# Reshaping a minibinder against a small secreted fungal protein

A phenylalanine on a short helix is the landmark of this binding site, with a leucine, tyrosines and a cysteine-bearing loop nearby. The target is a small secreted protein from the leotiomyceta fungi, and the binder is a 72-residue minibinder. All structures here are computed, and so is every verdict on binding: nothing has been measured.

Target sequence: MRFSITSAVAVLAGLTTSASAFVMTTYSDIHCKDTVQDVNVWDSTCATWPKGFKSFKITTWGGTHQRAYFFAPGNCGNLFTAIGKGYVDSTTHDFELGGCYNFDNTAINAVASYSA

Starting binder: GFRFIDREIRRLSRKDSPKARRLVRALRRIKRKYERLGGDDPEVVERGMEMAWQYLDKNAGPDYFQEQRQQQ

Co-folded model of the target and the binder:
């Protein structure tokens, strides 16, 4: 007598994950006074700025557990060289929406982000 | 866990190329290494994801992480 156990664990493959971006306003000064531009930073991307920015405000949250890394000088290739990092989502509270952040007088030339 | 690594493995696994297969194997190796070091430790998981990012930047081509250029 043979006993067959058929366990069908249906692993539903995710078809796609929605791309997400956080939005920040960038400034040329350290006190968020001299607006440069609004920037979308997409998940799993590196964004670069030739002139850089000295301060920023997050104006739209990124996706759940999206994490950003800030570089000066601009090269997203080695995350260990970032001079700042934090979650850019509404649940971790590493940042406040609309709060002004800077890295002293250092201009940021690149930002990388991914979903952690 | 290792959400970034898993997402990149899925993306690369859909490609039909020897380069993509090599990248997937390397990403799986990185993930296994950091799982063994402490897959329950958020700092260990973060380090693993940072290592995977660095590996892809070095080996997947200059445009792998490029988005539409964001210029000032």
């Amino acid at each position: 007598m043979r006993f067959s156990i058929t366990s069908a664990v249906a692993v539903l493959a995710g078809l796609t994950t929605s791309a997400s971006a956080f939005v920040m306003t960038t400034y040329s000064d350290i006190h968020c006074k001299d607006t440069v531009q609004d920037v979308n930073v997409w998940d799993s991307t590196c964004a670069t700025w030739p002139k850089g920015f000295k301060s920023f405000k997050i104006t739209t949250w990124g996706g759940t557990h999206q994490r950003a890394y800030f570089f000066a000088p601009g090269n997203c290739g080695n995350l260990f060289t970032a001079i700042g990092k934090g979650y850019v989502d509404s649940t971790t509270h590493d940042f406040e929406l609309g709060g002004c952040y800077n890295f002293d007088n250092t201009a940021i030339n690149a930002v990388a982000s991914y979903s952690a | 866990g290792f959400r970034f690594i898993d997402r990149e493995i899925r993306r690369l696994s859909r490609k039909d190329s020897p380069k993509a297969r090599r990248l997937v194997r390397a990403l799986r190796r990185i993930k296994r290494k950091y799982e063994r070091l402490g897959g329950d430790d958020p700092e260990v998981v973060e380090r693993g994801m940072e290592m995977a990012w660095q590996y892809l930047d070095k080996n997947a081509g200059p445009d792998y992480f490029q988005e539409q250029r964001q210029q000032q």

In the starting model, the binder's third helix lies across the site. Its Glu46 and Glu50 face the target's Arg67, Tyr69 and Lys85, its Arg47, Met51 and Gln54 gather around that landmark, Phe80, and its Trp53 sits against the target's Leu79 and Tyr114. The binder's first helix meets the target's C-terminal end, while a loop carrying Phe65 runs beside a target strand. Each step makes one substitution in the parent, meaning the best design so far.

Step 1. Trp53Tyr. Predicted outcome: a large loss of affinity. The parent's tryptophan nestles among the target's Ser44, Thr45, Leu79, Ala112 and Tyr114 and hydrogen bonds to the backbone of Cys76. With tyrosine, the binder cannot be placed reliably. The smaller ring probably cannot reproduce the indole's shape and bonding geometry.

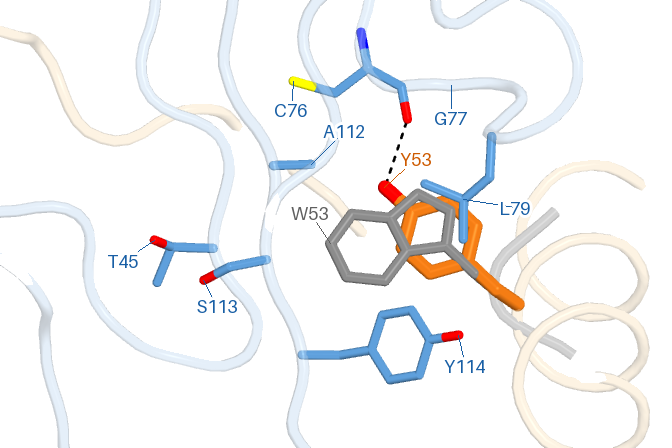
Trp53Tyr, with the old side chain in gray, the new one in orange, and target residues including Cys76, Leu79 and Tyr114 in blue. Dashes in these pictures mark polar contacts in a single prediction; only those that persist from model to model count as bonds in the text.

Step 2. Glu46His is likely, relative to the parent, very detrimental to binding. The glutamate forms salt bridges with the target's Arg67 and Lys85, whereas the histidine variant yields no trustworthy complex. Histidine is mostly uncharged at neutral pH, which would make it a poor partner for this basic patch.

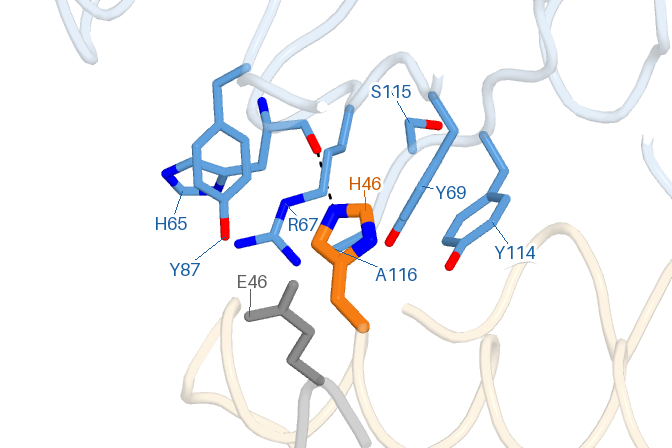
Glu46His near the target's Arg67, Tyr69 and Tyr114.

Step 3. The binder is altered by Gln54Asn, and its predicted grip tightens. Glutamine leans on the target's Phe80. Asparagine, one methylene shorter, instead rests against Asn78 and hydrogen bonds to it and to the backbone of Leaving-group-free Leu79. The shorter reach seems to put the amide just where these polar partners lie. This variant becomes the parent.

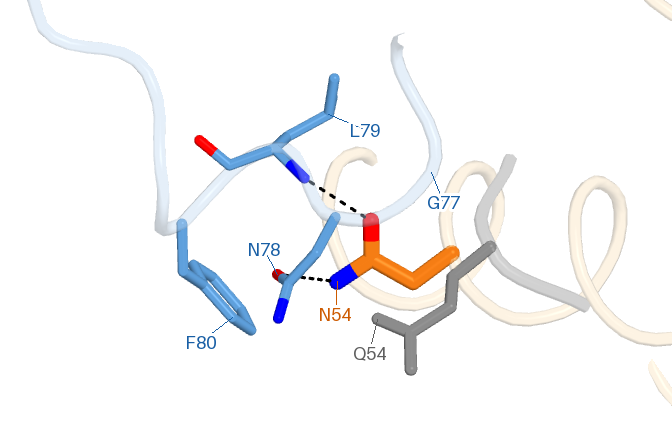
Gln54Asn beside the target's Gly77, Asn78, Leu79 and Phe80.

Step 4. Glu46Ile. Predicted outcome: a steep drop in affinity. A branched hydrocarbon cannot replace glutamate's salt bridges to the target's Arg67 and Lys85. No dependable bound arrangement emerges, so the missing charge is an inferred cause.

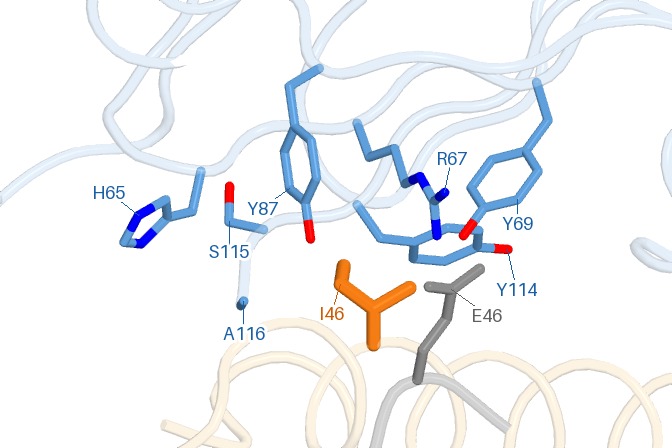
Glu46Ile with the target's Arg67, Tyr69 and Tyr87.

Step 5. Glu46Trp is expected to harm binding badly. Tryptophan still lies against the target's Arg67 and adds a hydrogen bond to Tyr69, but the salt bridges are gone. Elsewhere, the binder's Arg7 gains a hydrogen bond to target Ser44, and its Arg3 comes off target Ser115. Bulk and new hydrogen bonds apparently do not make up for the charge.

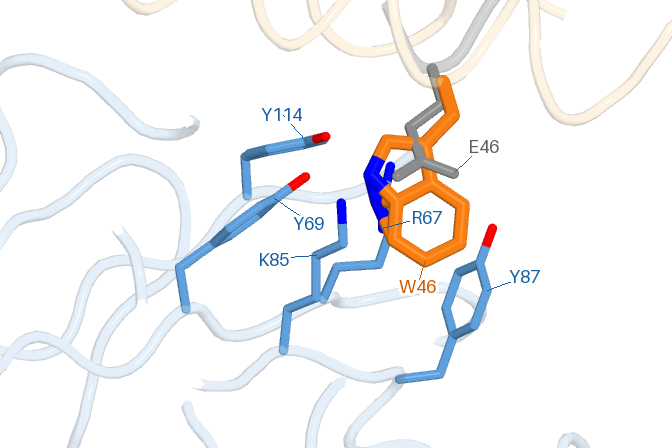
Glu46Trp among the target's Arg67, Tyr69 and Lys85.

Step 6. With Phe65Ser, the binder's modelled grip loosens greatly. In the parent, this loop phenylalanine rests on the target's Thr45, and its backbone hydrogen bonds to that of target Cys46. Serine could in principle make the same backbone bond, yet the variant has no reliable placement. The ring may be what holds the loop against the strand.

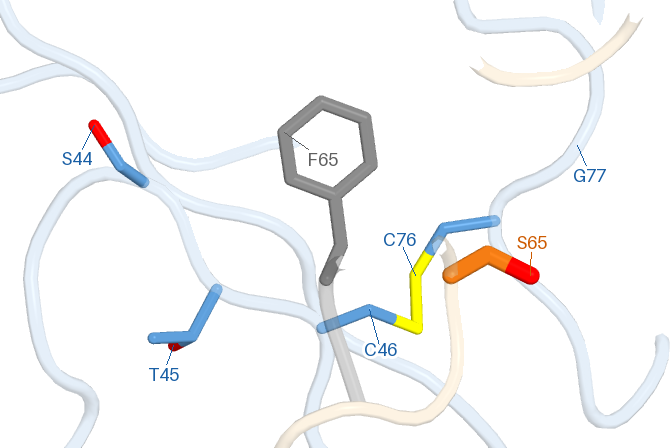
Phe65Ser beside the target's Ser44, Thr45 and Cys46.

Step 7. Trp53Phe. Predicted outcome: a large loss of affinity. Phenylalanine keeps the hydrophobic contacts with the target's Leu79, Ala112 and Tyr114, but loses Ser44 and Thr45 and has no ring NH to offer the backbone of Cys76. An aromatic ring alone appears insufficient for a pocket with a polar side.

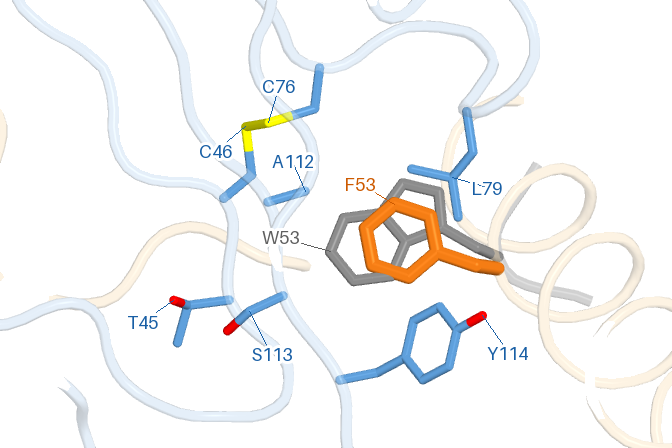
Trp53Phe among the target's Thr45, Cys76, Leu79 and Tyr114.

Step 8. Glu8Lys is likely to be strongly detrimental to binding. In the current parent, this first-helix glutamate hydrogen bonds to the target's Ser44, while lysine finds no lasting partner. The binder shifts: its Phe65 leaves target Thr45, and its Gln66 pairs backbones with target Cys46. Reversing this charge seems to disturb the interface well beyond the substitution.

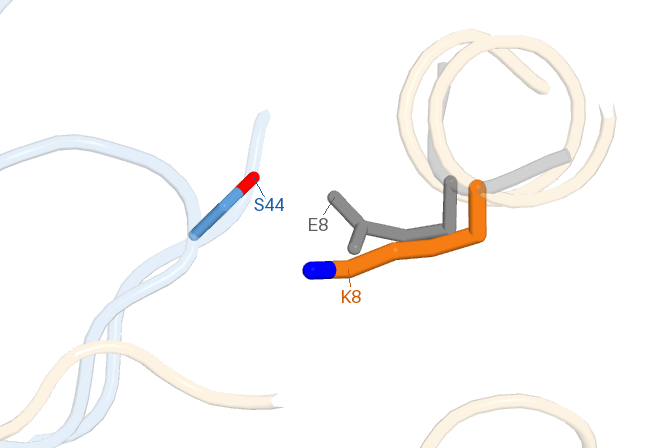
Glu8Lys and the target's Ser44.

Step 9. The binder takes on Gln66Met, and its computed grip tightens. Old and new side chains alike sit in the loop and only graze the target's Cys46, so the contacts do not explain the gain. Met66 is carried forward with Asn54.

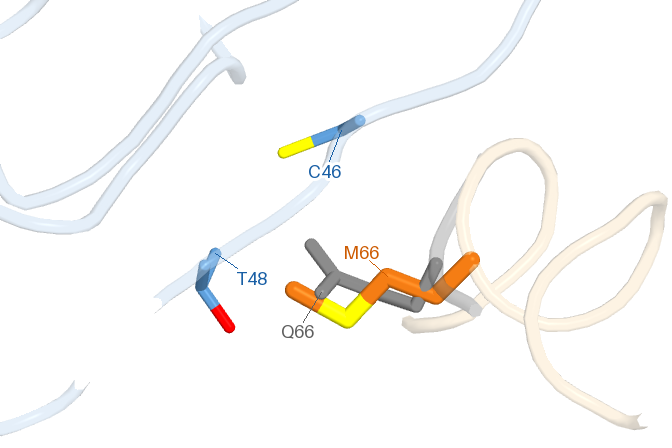
Gln66Met near the target's Cys46 and Thr48.

Step 10. Asn54Ser. Predicted outcome: a sharp fall in affinity. The hydrogen bonds to the target's Asn78 and the Leu79 backbone disappear, leaving serine in faint contact with the stretch from Gly77 to Phe80. Taken with step 3, this suggests a narrow length requirement, with glutamine too long and serine too short.

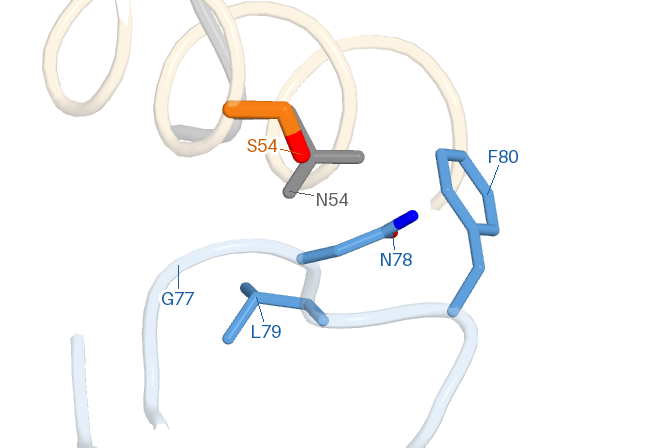
Asn54Ser facing the target's Gly77, Asn78, Leu79 and Phe80.

Step 11. Asp57Tyr is likely, relative to the parent, beneficial for binding. This third-helix aspartate touches only the target's Gly77. Tyrosine covers Cys76 as well, and the binder's Trp53 now also presses against that cysteine. Glycine leaves the backbone exposed, which plausibly suits a flat ring. Tyr57 joins the parent.

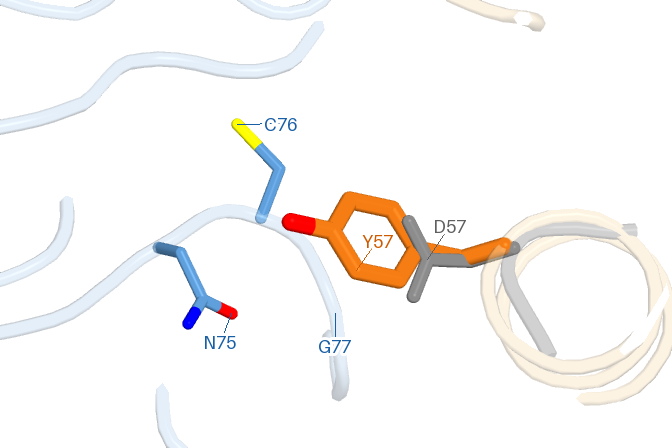
Asp57Tyr by the target's Asn75, Cys76 and Gly77.

Step 12. The binder is altered by Glu50Gln, and its predicted grip stays about as it was. Glutamine gives up the salt bridge to the target's Lys85, but preserves the hydrogen bond to Tyr69 and the packing against Tyr69, Leu79 and Phe80. Shape and hydrogen bonding seem to matter more here than charge. The parent keeps Glu50.

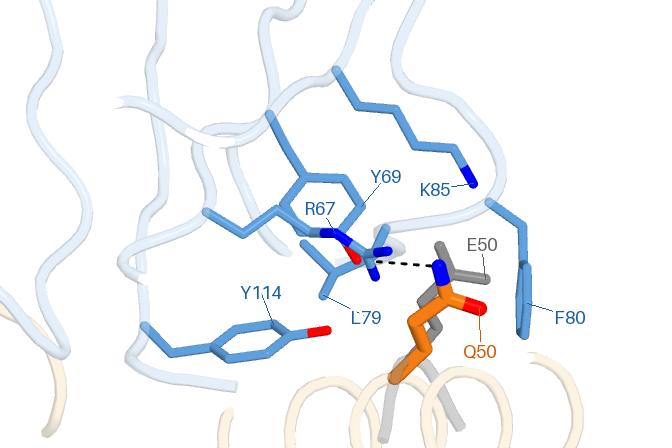
Glu50Gln among the target's Tyr69, Leu79, Phe80 and Lys85.

Step 13. Trp53Tyr, now in the updated parent. Predicted outcome: loss of affinity. Of tryptophan's partners on the target, tyrosine retains only Leu79 and Tyr114, and the hydrogen bond to Cys76 is lost. The binder also moves, breaking the backbone bond between its Phe4 and target Ser115. As before, the smaller ring seems to underfill the pocket.

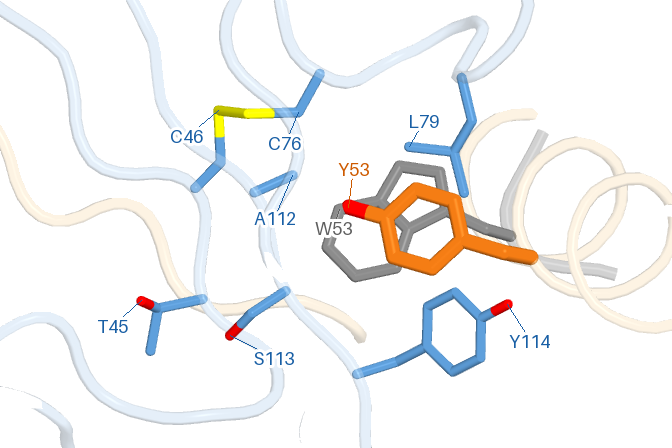
Trp53Tyr with the target's Thr45, Cys76, Leu79 and Tyr114.

Step 14. Arg47Ile is expected to be roughly neutral for binding. Either side chain lies against the target's Phe80, suggesting that arginine contributes through its hydrocarbon stem more than its charge. Some first-helix contacts rearrange, with no clear net benefit, and Arg47 stays.

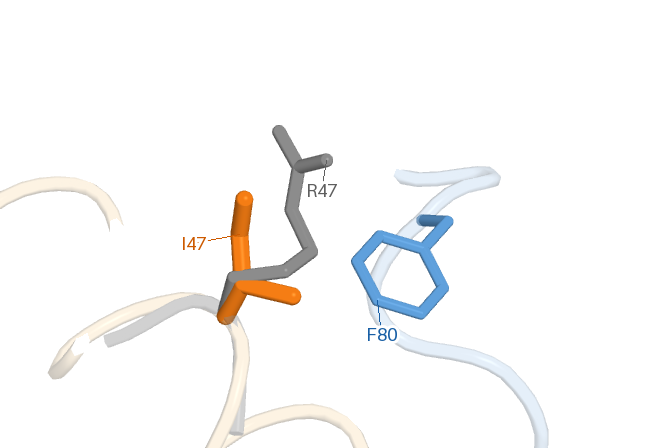
Arg47Ile next to the target's Phe80.

Step 15. With Phe65His, the binder's modelled grip loosens. Histidine holds neither the packing on the target's Thr45 nor the backbone bond to Cys46. The binder repositions, and its Met66 and Gln68 pair with that cysteine's backbone instead. A smaller, more polar ring appears to anchor the loop less well.

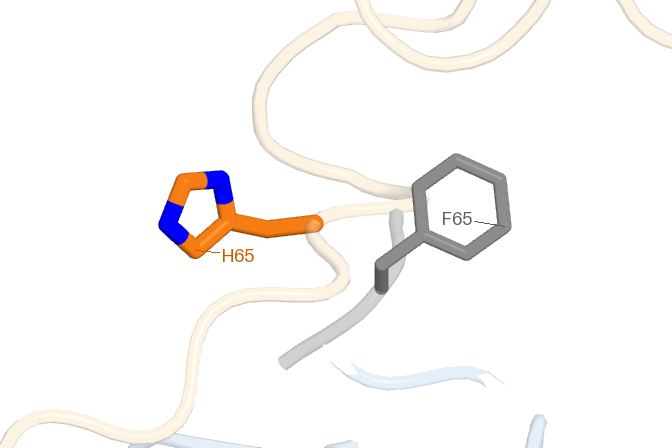
Phe65His, with the old binder laid onto the new pose and no target residue near enough to draw.

Step 16. Tyr57Ile. Predicted outcome: loss of affinity. Isoleucine touches the same target residues, Cys76 and Gly77, so the contacts offer no clear explanation. One possibility is that a flat ring covers this loop better than either branched isoleucine or the original aspartate.

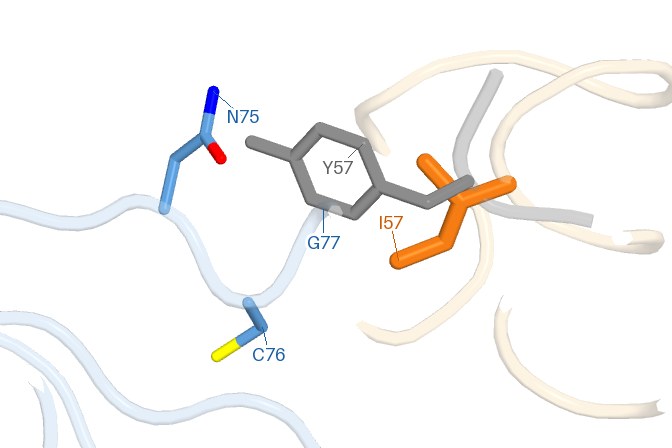
Tyr57Ile beside the target's Asn75, Cys76 and Gly77.

Step 17. Trp53Met is likely to be severely detrimental to binding. The parent's indole spans the pocket from the target's Ser44 to Tyr114 and bonds to the Cys76 backbone, while methionine gives no convincing complex. Although hydrophobic, it lacks the breadth, rigidity and hydrogen bond donor that this pocket seems to favor.

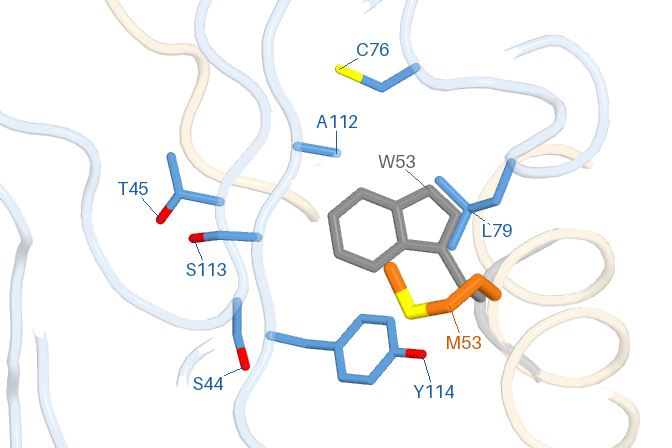
Trp53Met, with the variant laid onto the parent's pose, among the target's Ser44, Cys76, Leu79 and Tyr114.

Step 18. The binder takes on Met66Ala, and its computed grip is about unchanged. Methionine just brushes the target's Cys46, and alanine just brushes Thr45. The gain in step 9 therefore probably does not depend on anything peculiar to methionine. The parent retains Met66.

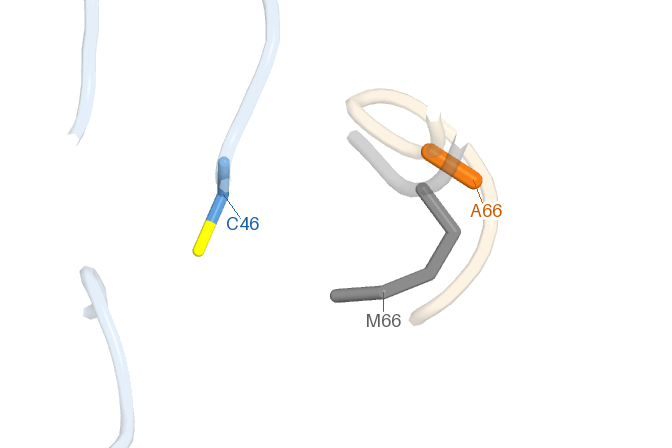
Met66Ala near the target's Cys46.

Step 19. Phe65Trp. Predicted outcome: loss of affinity. Tryptophan only skims the target's Ser44, giving up the Thr45 packing and the backbone bond to Cys46. The binder's Gln72 picks up a contact with target Trp42, apparently without compensating. Since smaller and larger replacements both fall short, phenylalanine's particular fit seems to matter.

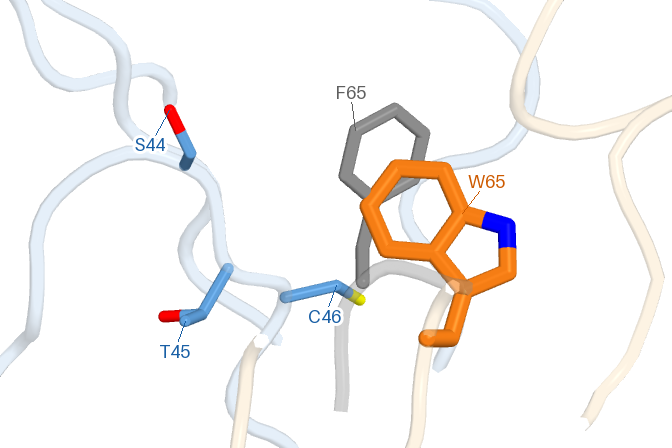
Phe65Trp by the target's Ser44, Thr45 and Cys46.

The best design overall is Gln54Asn + Asp57Tyr + Gln66Met. It is predicted to bind far better than the starting binder, and its interface is modelled with confidence.

Final binder: GFRFIDREIRRLSRKDSPKARRLVRALRRIKRKYERLGGDDPEVVERGMEMAWNYLYKNAGPDYFMEQRQQQ

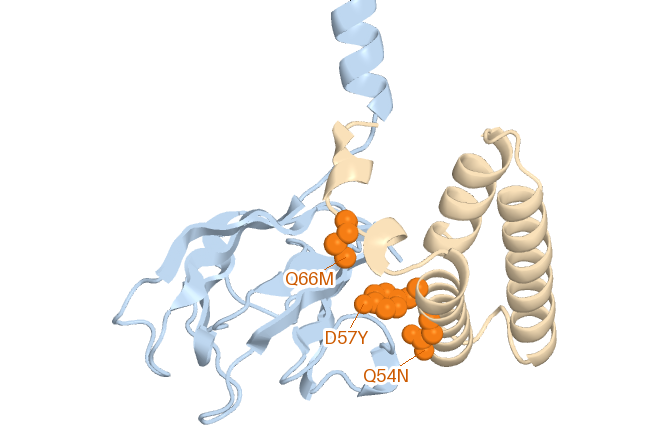
The whole final complex, with the target in pale blue, the binder in pale orange, and the side chains of Gln54Asn + Asp57Tyr + Gln66Met as orange spheres.

The predictions favor a binder whose third helix carries the core of the interface. They call for tryptophan at 53, to fill the pocket by the target's Leu79 and Tyr114 and bond to the Cys76 backbone, and glutamate at 46, to meet the target's Arg67 and Lys85. Asparagine at 54 suits the polar groups of target Asn78 and Leu79, and tyrosine at 57 covers target Cys76 and Gly77. Outside that helix, they favor phenylalanine at binder position 65, against the target's Thr45, and glutamate over lysine at 8.

There is more latitude at binder positions 47, 50 and 66, where isoleucine, glutamine and alanine, respectively, leave predicted binding about the same. The changes to avoid, by these predictions, are shrinking the tryptophan, removing the charge at 46, reversing it at 8, shortening 54 to serine, and trading the loop phenylalanine for a more polar or bulkier residue.